# Reshaping a nanobody's interface with a DUF2007 protein

The target was a DUF2007 domain-containing protein from Pleurocapsales, possibly a single domain of it, and the binder was a nanobody.

Target sequence: MSWIVVRTTQARWEAELMQQILAAYDIPSRVVDIGTGVYCGQGSQAALQVRSQDQWTALLLLSSPEDEN

Starting nanobody: QVQLQESGGGLVQAGGSLRLSCTASGRSISTYDMGWFRQAPGKEREFVATVSSSGRYTDYADSVKGRFTISRDNAKNTVYLQMNSLKPEDTAVYYCAALVTDYSDGGNQYLYWGQGTQVTVSS

Folding the sequences together gives this model.
Amino acid sequence: MSWIVVRTTQARWEAELMQQILAAYDIPSRVVDIGTGVYCGQGSQAALQVRSQDQWTALLLLSSPEDEN
Amino acid sequence: QVQLQESGGGLVQAGGSLRLSCTASGRSISTYDMGWFRQAPGKEREFVATVSSSGRYTDYADSVKGRFTISRDNAKNTVYLQMNSLKPEDTAVYYCAALVTDYSDGGNQYLYWGQGTQVTVSS
């Protein structure tokens, strides 16, 4: 099993909110800072990672109606 | 943009069989993992089955294992769900989904959904 990125966000708090959604369904996740070149005060980009086995369920729980249908 | 269209739904008696098809247009599905989900009235959409892009790996929800079989025919750009030994509990709208990675936005993964097809299993 490996950790995979399911979302990249512009701010860490966005990924942490998604992490809380996954936690409510008992899905392990982690948030990793990925914006090593980001120097603005907006905060760094972050990646939300889940285990590969949780990919489909995580994506279902995080789904957006805008561009997916 | 991949567009998915399910077909093959309908009314069937308990113990019967149906075969659902999901045909993609706009893009080839040969590089996408594909799946089936379902949503019964008043319930959340739930995972049913998935098949890897190569066809080598499949997985099923426990409630359908041994009764349902997912397969794909990349030449026809189509994914199938063979449903045998149907039960009233299988009554739901069945959705096809494609797992798409968008490399232009940092490799984010999205599910693209079909419109759904109704399956009704009467006792």

Numbering runs sequentially along each chain and follows no antibody scheme. All structures and outcomes here were computed, and none was tested experimentally.

The target's site combined a strand, V5 to T8, with a helix bearing Q55 and the hydrophobic W56, L59 and L60. The nanobody's third binding loop, CDR3, reached both, while CDR1, CDR2 and framework residues met the helix. Each mutant was compared with the reference, meaning the best design up to that point.

## CDR3 across the strand and helix

Let's talk about D105Y, N108S and Y110G, made together in CDR3. They hurt predicted binding. Binder N108 had rested against target R7 and T8 and hydrogen-bonded to T8, including its backbone. Binder Y110 had also leaned on R7, while D105 had no steady partner. The mutant could not be placed reliably, but shortening two contacting side chains may have loosened the hold on the strand.

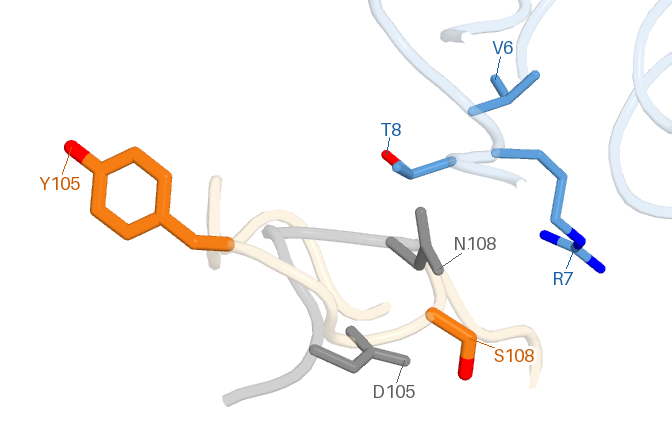
D105Y and N108S are overlaid on the earlier pose near target V6, R7 and T8, with old side chains gray, new ones orange and target residues blue. Only one of the repeated predictions is pictured each time, with dashes for its possible hydrogen bonds; a bond that most other predictions lack is treated as absent in the text.

The G35W, T50R and Q109I mutant was set against the reference, and its predicted binding was inferior. Binder G35 in CDR1 had grazed target W56, and T50 in CDR2 had pressed against it. Binder Q109 had hydrogen-bonded to target Q55, which an isoleucine side chain cannot do. With no dependable structure, crowding around W56 and loss of that bond were both possible causes.

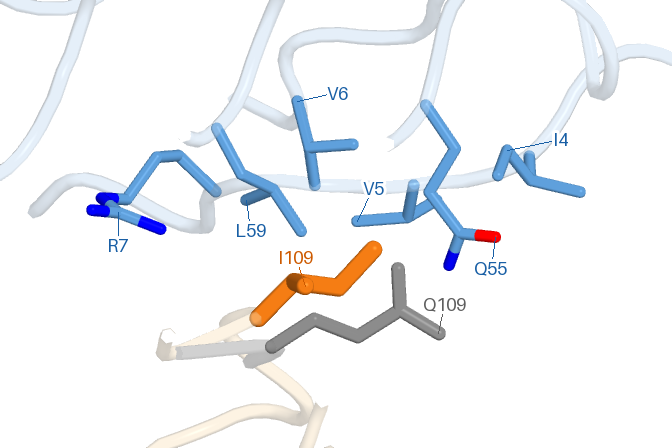
Q109I is overlaid on the earlier pose beside target I4 to R7, Q55 and L59.

For L99D with D105S, the direction of predicted binding was downward. In CDR3, binder L99 had nestled against target Q55, W56 and L59. The new arrangement was uncertain, but burying a charged aspartate against hydrophobic groups is generally costly, making L99D the likelier cause.

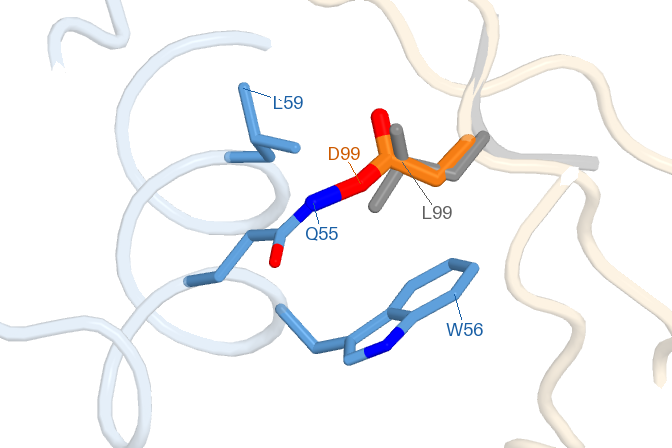
L99D is shown with target Q55, W56 and L59.

The computed outcome of T50Y, N108H and Q109E was a less stable complex. These changes put rings at the binder's contacts with target W56 and T8, and an acid in place of the amide that had bonded to target Q55. No trustworthy pose emerged, and their effects could not be separated.

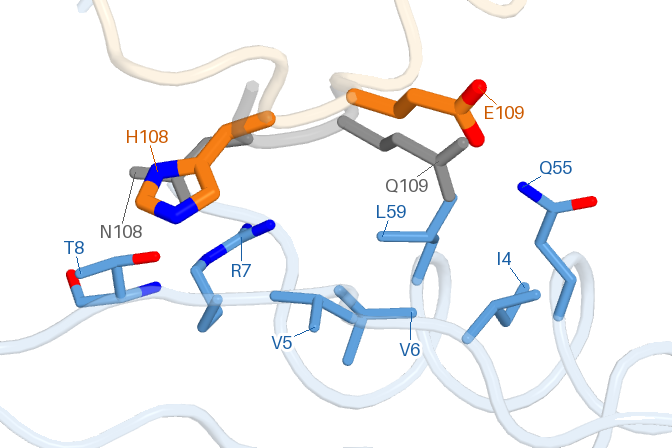
Q109E and N108H are overlaid on the earlier pose near target I4 to T8, Q55 and L59.

In this model, Y110F with L111F appeared to leave the nanobody no better or worse at binding. Binder F111 kept the leucine's contacts with target W56, L59 and L60, suggesting room for a larger hydrophobic group. Binder F110 only brushed target R7, where tyrosine had sat more closely. The starting design remained the reference.

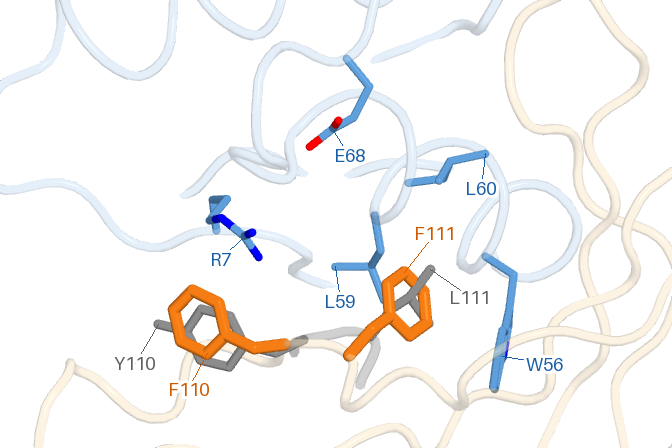
L111F and Y110F are shown with target R7, W56, L59, L60 and E68.

With D105R in place, predicted binding rose. The aspartate had lacked a steady contact, and the arginine merely grazed target T8, but binder Q109 gained a backbone-to-backbone hydrogen bond with target V6. Reversing the charge may therefore have helped indirectly, by altering how CDR3 lay along the strand. D105R was carried forward.

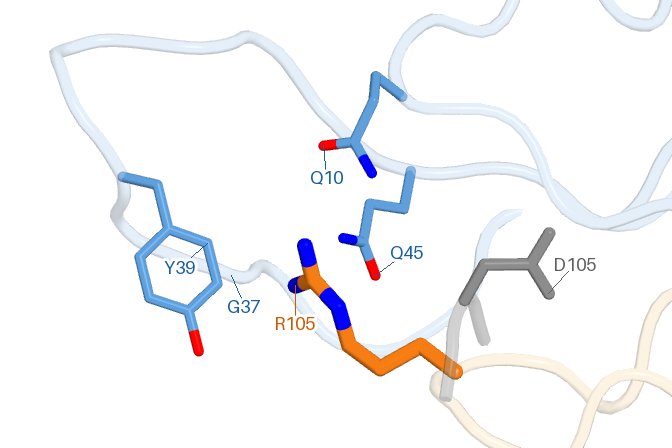
D105R is shown near target Q10, G37, Y39 and Q45, with the old binder laid onto the new pose.

## Around target W56 and the neighboring strand

Consider next M34I, in CDR1. It helped predicted binding and joined the reference. Both methionine and isoleucine made only glancing contact with target W56, so the contacts did not explain the gain. The stiffer, branched side chain might have steadied the nanobody's own structure.

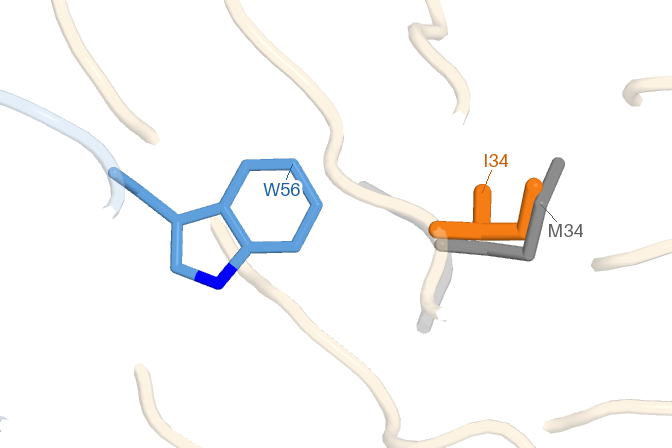
M34I is shown beside target W56.

When D33T with L111V was set against this reference, its predicted binding was far inferior. Binder D33 in CDR1 had lain against target W56, and binder L111 had spanned target W56, L59 and L60. Valine may have been too short to cover that patch, but the pose was unresolved, and losing the aspartate could have mattered as much.

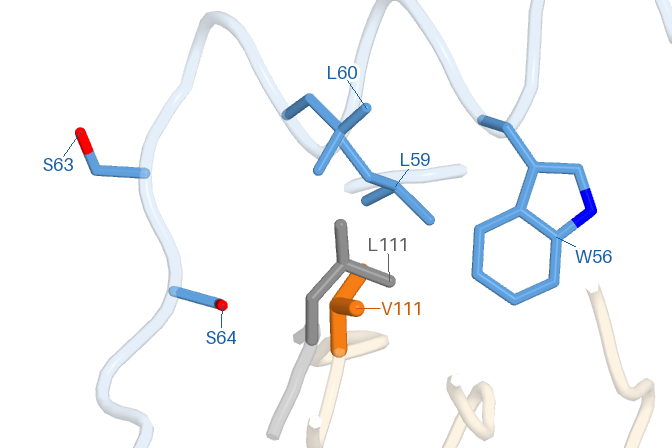
L111V is shown with target W56, L59, L60, S63 and S64.

For N108T with Q109Y, predicted binding headed steeply downward. Binder N108 had hydrogen-bonded to target T8, and binder Q109 to target V6, R7 and Q55. The mutant had no reliable placement. Replacing two amides with a short branched group and a bulky ring plausibly upset this network, since hydrogen bonds need particular distances and angles.

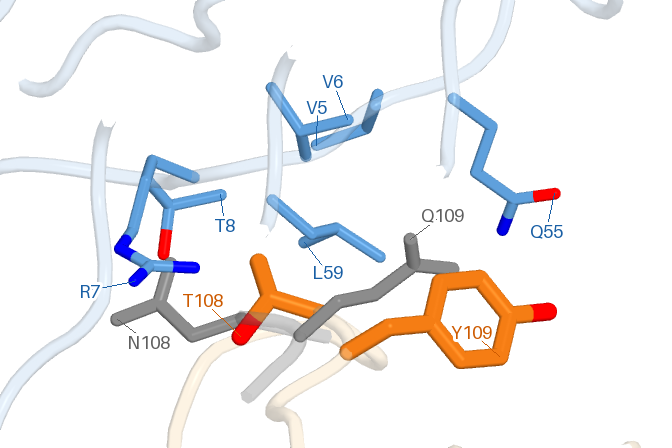
Q109Y and N108T are shown with target V5 to T8, Q55 and L59.

The modelled outcome of T50M with T101V was a more stable complex, and both changes were kept. In the reference, binder T50 had touched and hydrogen-bonded to target W56. Methionine gave up the bond but kept the contact, and its flexible, sulfur-containing chain generally suits aromatic rings. CDR3 position 101 had no steady partner before or after. Elsewhere, binder Q109 gained a hydrogen bond to the backbone of target V5, while binder L99 lost contact with target Q55. Neither change was tried alone, so the credit belonged to the pair.

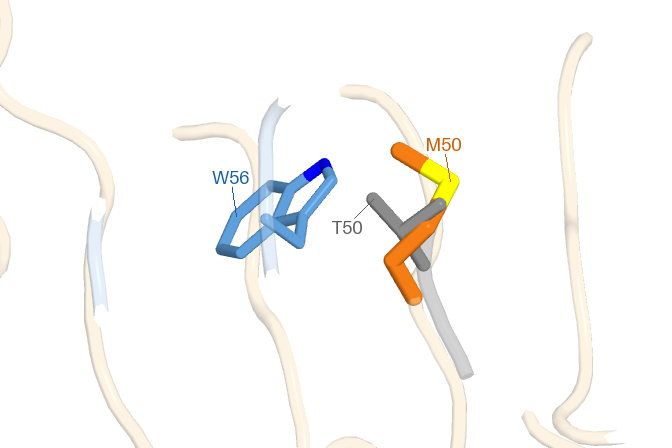
T50M is shown beside target W56.

## The outer loop positions and the helix face

In this model, S54D appeared to make the binder neither better nor worse. Neither serine nor aspartate at this CDR2 position steadily contacted the target, so the added charge probably had little to act on. The reference was unchanged.

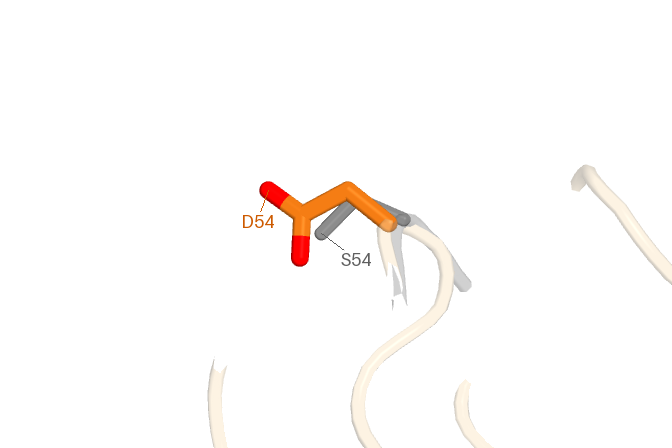
S54D is shown with no target residue close enough to draw.

With L99Y and L111I in place, predicted binding fell sharply. Both binder leucines had sat against target W56 and L59, with L111 also reaching target L60. No convincing pose was found. Tyrosine adds bulk and a hydroxyl, while isoleucine branches closer to the backbone, so either could have spoiled the fit to the helix.

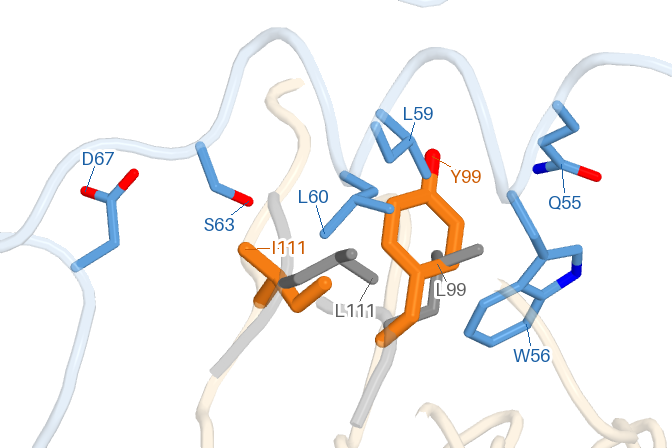
L99Y and L111I are overlaid on the earlier pose near target Q55, W56, L59, L60, S63 and D67.

Let's turn to D33F. It greatly hurt predicted binding. An aromatic ring might seem a natural partner for target W56, which the binder's aspartate had touched, yet this single change left the complex without a well-defined arrangement. The position may have needed a small side chain, an acidic one, or both.

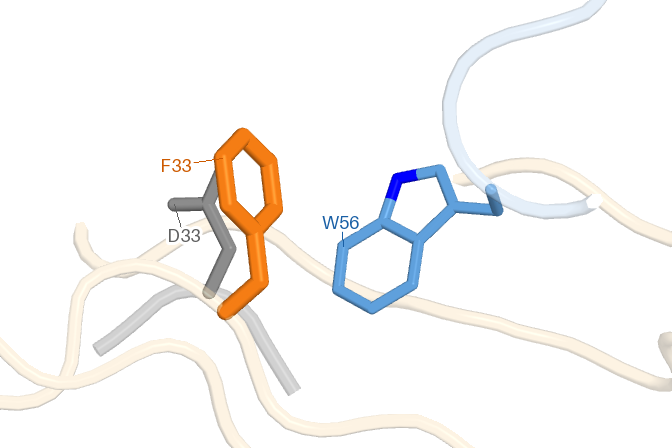
D33F is overlaid on the earlier pose beside target W56.

The S54D and S104Y mutant was compared with the reference, and its predicted binding was about the same. Neither position, in CDR2 and CDR3 respectively, engaged the target steadily before or after. The added ring apparently found nothing to rest on, and the pair was not adopted.

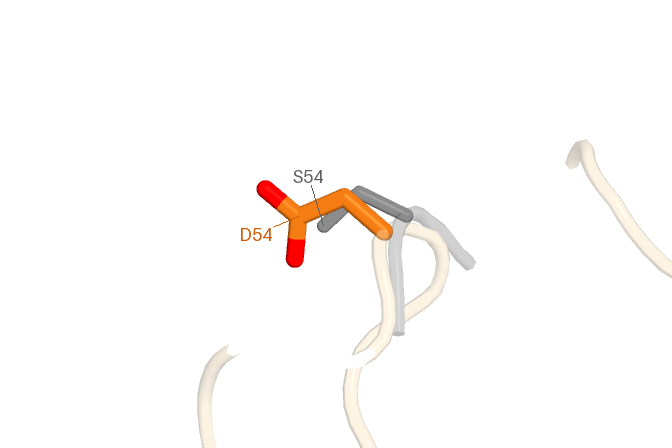
The S54D change of this pair is shown with no target residue near enough to draw.

## The strand contacts and CDR2

For Q109L, the predicted direction of binding was downward. Leucine preserved the binder's backbone hydrogen bonds to target V6 and R7 and still touched target V6 and L59. However, the bonds to target Q55 and the V5 backbone disappeared, and binder L99 lost contact with target L59. This suggested that glutamine's amide supplied something that a similarly sized hydrocarbon could not, and Q109 stayed.

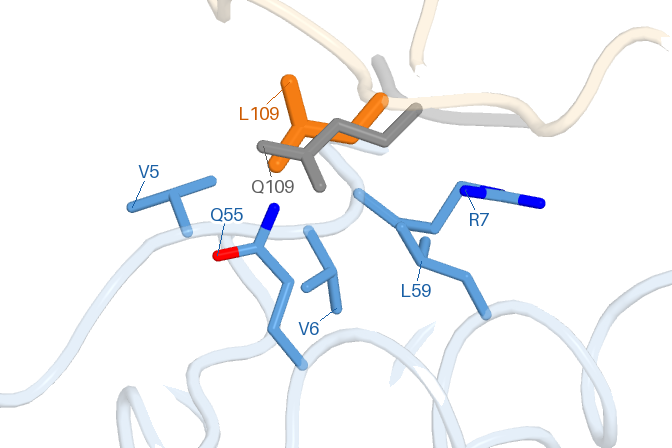
Q109L is shown with target V5, V6, R7, Q55 and L59.

The computed outcome of S54D, Y57S and Y110T was a stabilized complex, and all three entered the reference. The two CDR2 positions had no steady target contact in either form. Binder T110 only skimmed target R7 and D67, where tyrosine had leaned on R7. Binder N108 also lost a hydrogen bond to target T8, and binder L99 its contact with target L59. The contacts thus did not account for the gain. Since S54D alone had been neutral, the benefit probably involved one or both of the other changes.

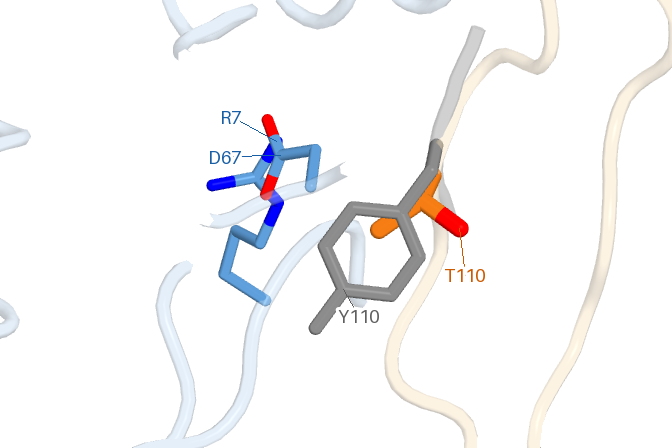
Y110T is shown with target R7 and D67.

In this model, M50R appeared to leave the nanobody far worse at binding, and methionine was retained. Arginine still lay against target W56, so contact alone was not enough. A likely cost was fitting a long, charged side chain into largely hydrophobic surroundings, consistent with the earlier decline of the mutant containing T50R.

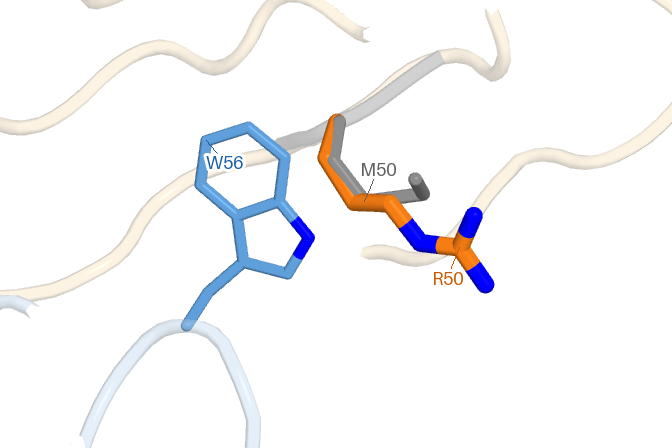
M50R is shown beside target W56.

## The whole interface

The best design carried M34I, T50M, S54D, Y57S, T101V, D105R and Y110T. Its predicted binding was far better than that of the starting nanobody, and its interface was modelled with confidence.

Final nanobody: QVQLQESGGGLVQAGGSLRLSCTASGRSISTYDIGWFRQAPGKEREFVAMVSSDGRSTDYADSVKGRFTISRDNAKNTVYLQMNSLKPEDTAVYYCAALVVDYSRGGNQTLYWGQGTQVTVSS

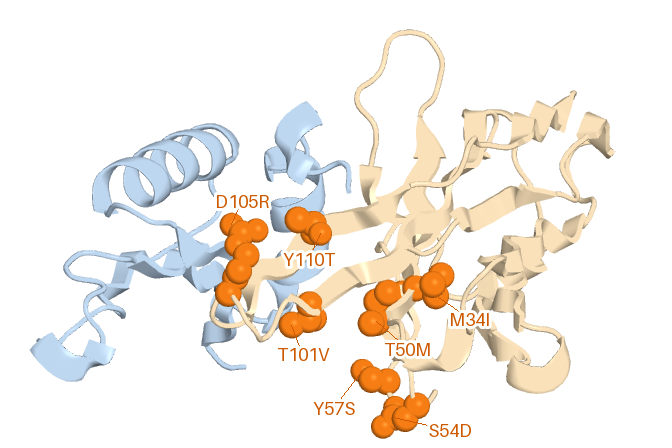
The final complex is shown with the target pale blue, the binder pale orange and side chains that differ from the start as orange spheres.

At the helix, the predictions favored a closely fitted, mostly hydrophobic surface. Binder D33, F37, F47, M50, L99 and L111 surrounded target W56, while the framework's F37, R45 and W113 met target L60. The favored choices were aspartate at 33, methionine at 50 (introduced with V101), leucine at 99 and leucine at 111, where phenylalanine also seemed tolerated. Phenylalanine at 33 and arginine at 50 were strongly disfavored, and combinations that replaced L99 or put valine or isoleucine at 111 also lost ground.

At the strand, the predictions favored hydrogen bonding from CDR3. Binder Q109 linked target V5, V6 and R7 to Q55 on the helix, and leucine was a poorer substitute. Binder N108 bonded to the backbone of target T8, and every mutant replacing it fared worse, though always alongside other changes. Arginine was preferred to aspartate at binder position 105, whose backbone bonded to target T8 in the final design, while position 110 did not need a ring. Overall, the predictions favored keeping the two CDR3 amides and the leucines facing the helix, and refining positions at the edge of the contact, such as binder 34 and 105.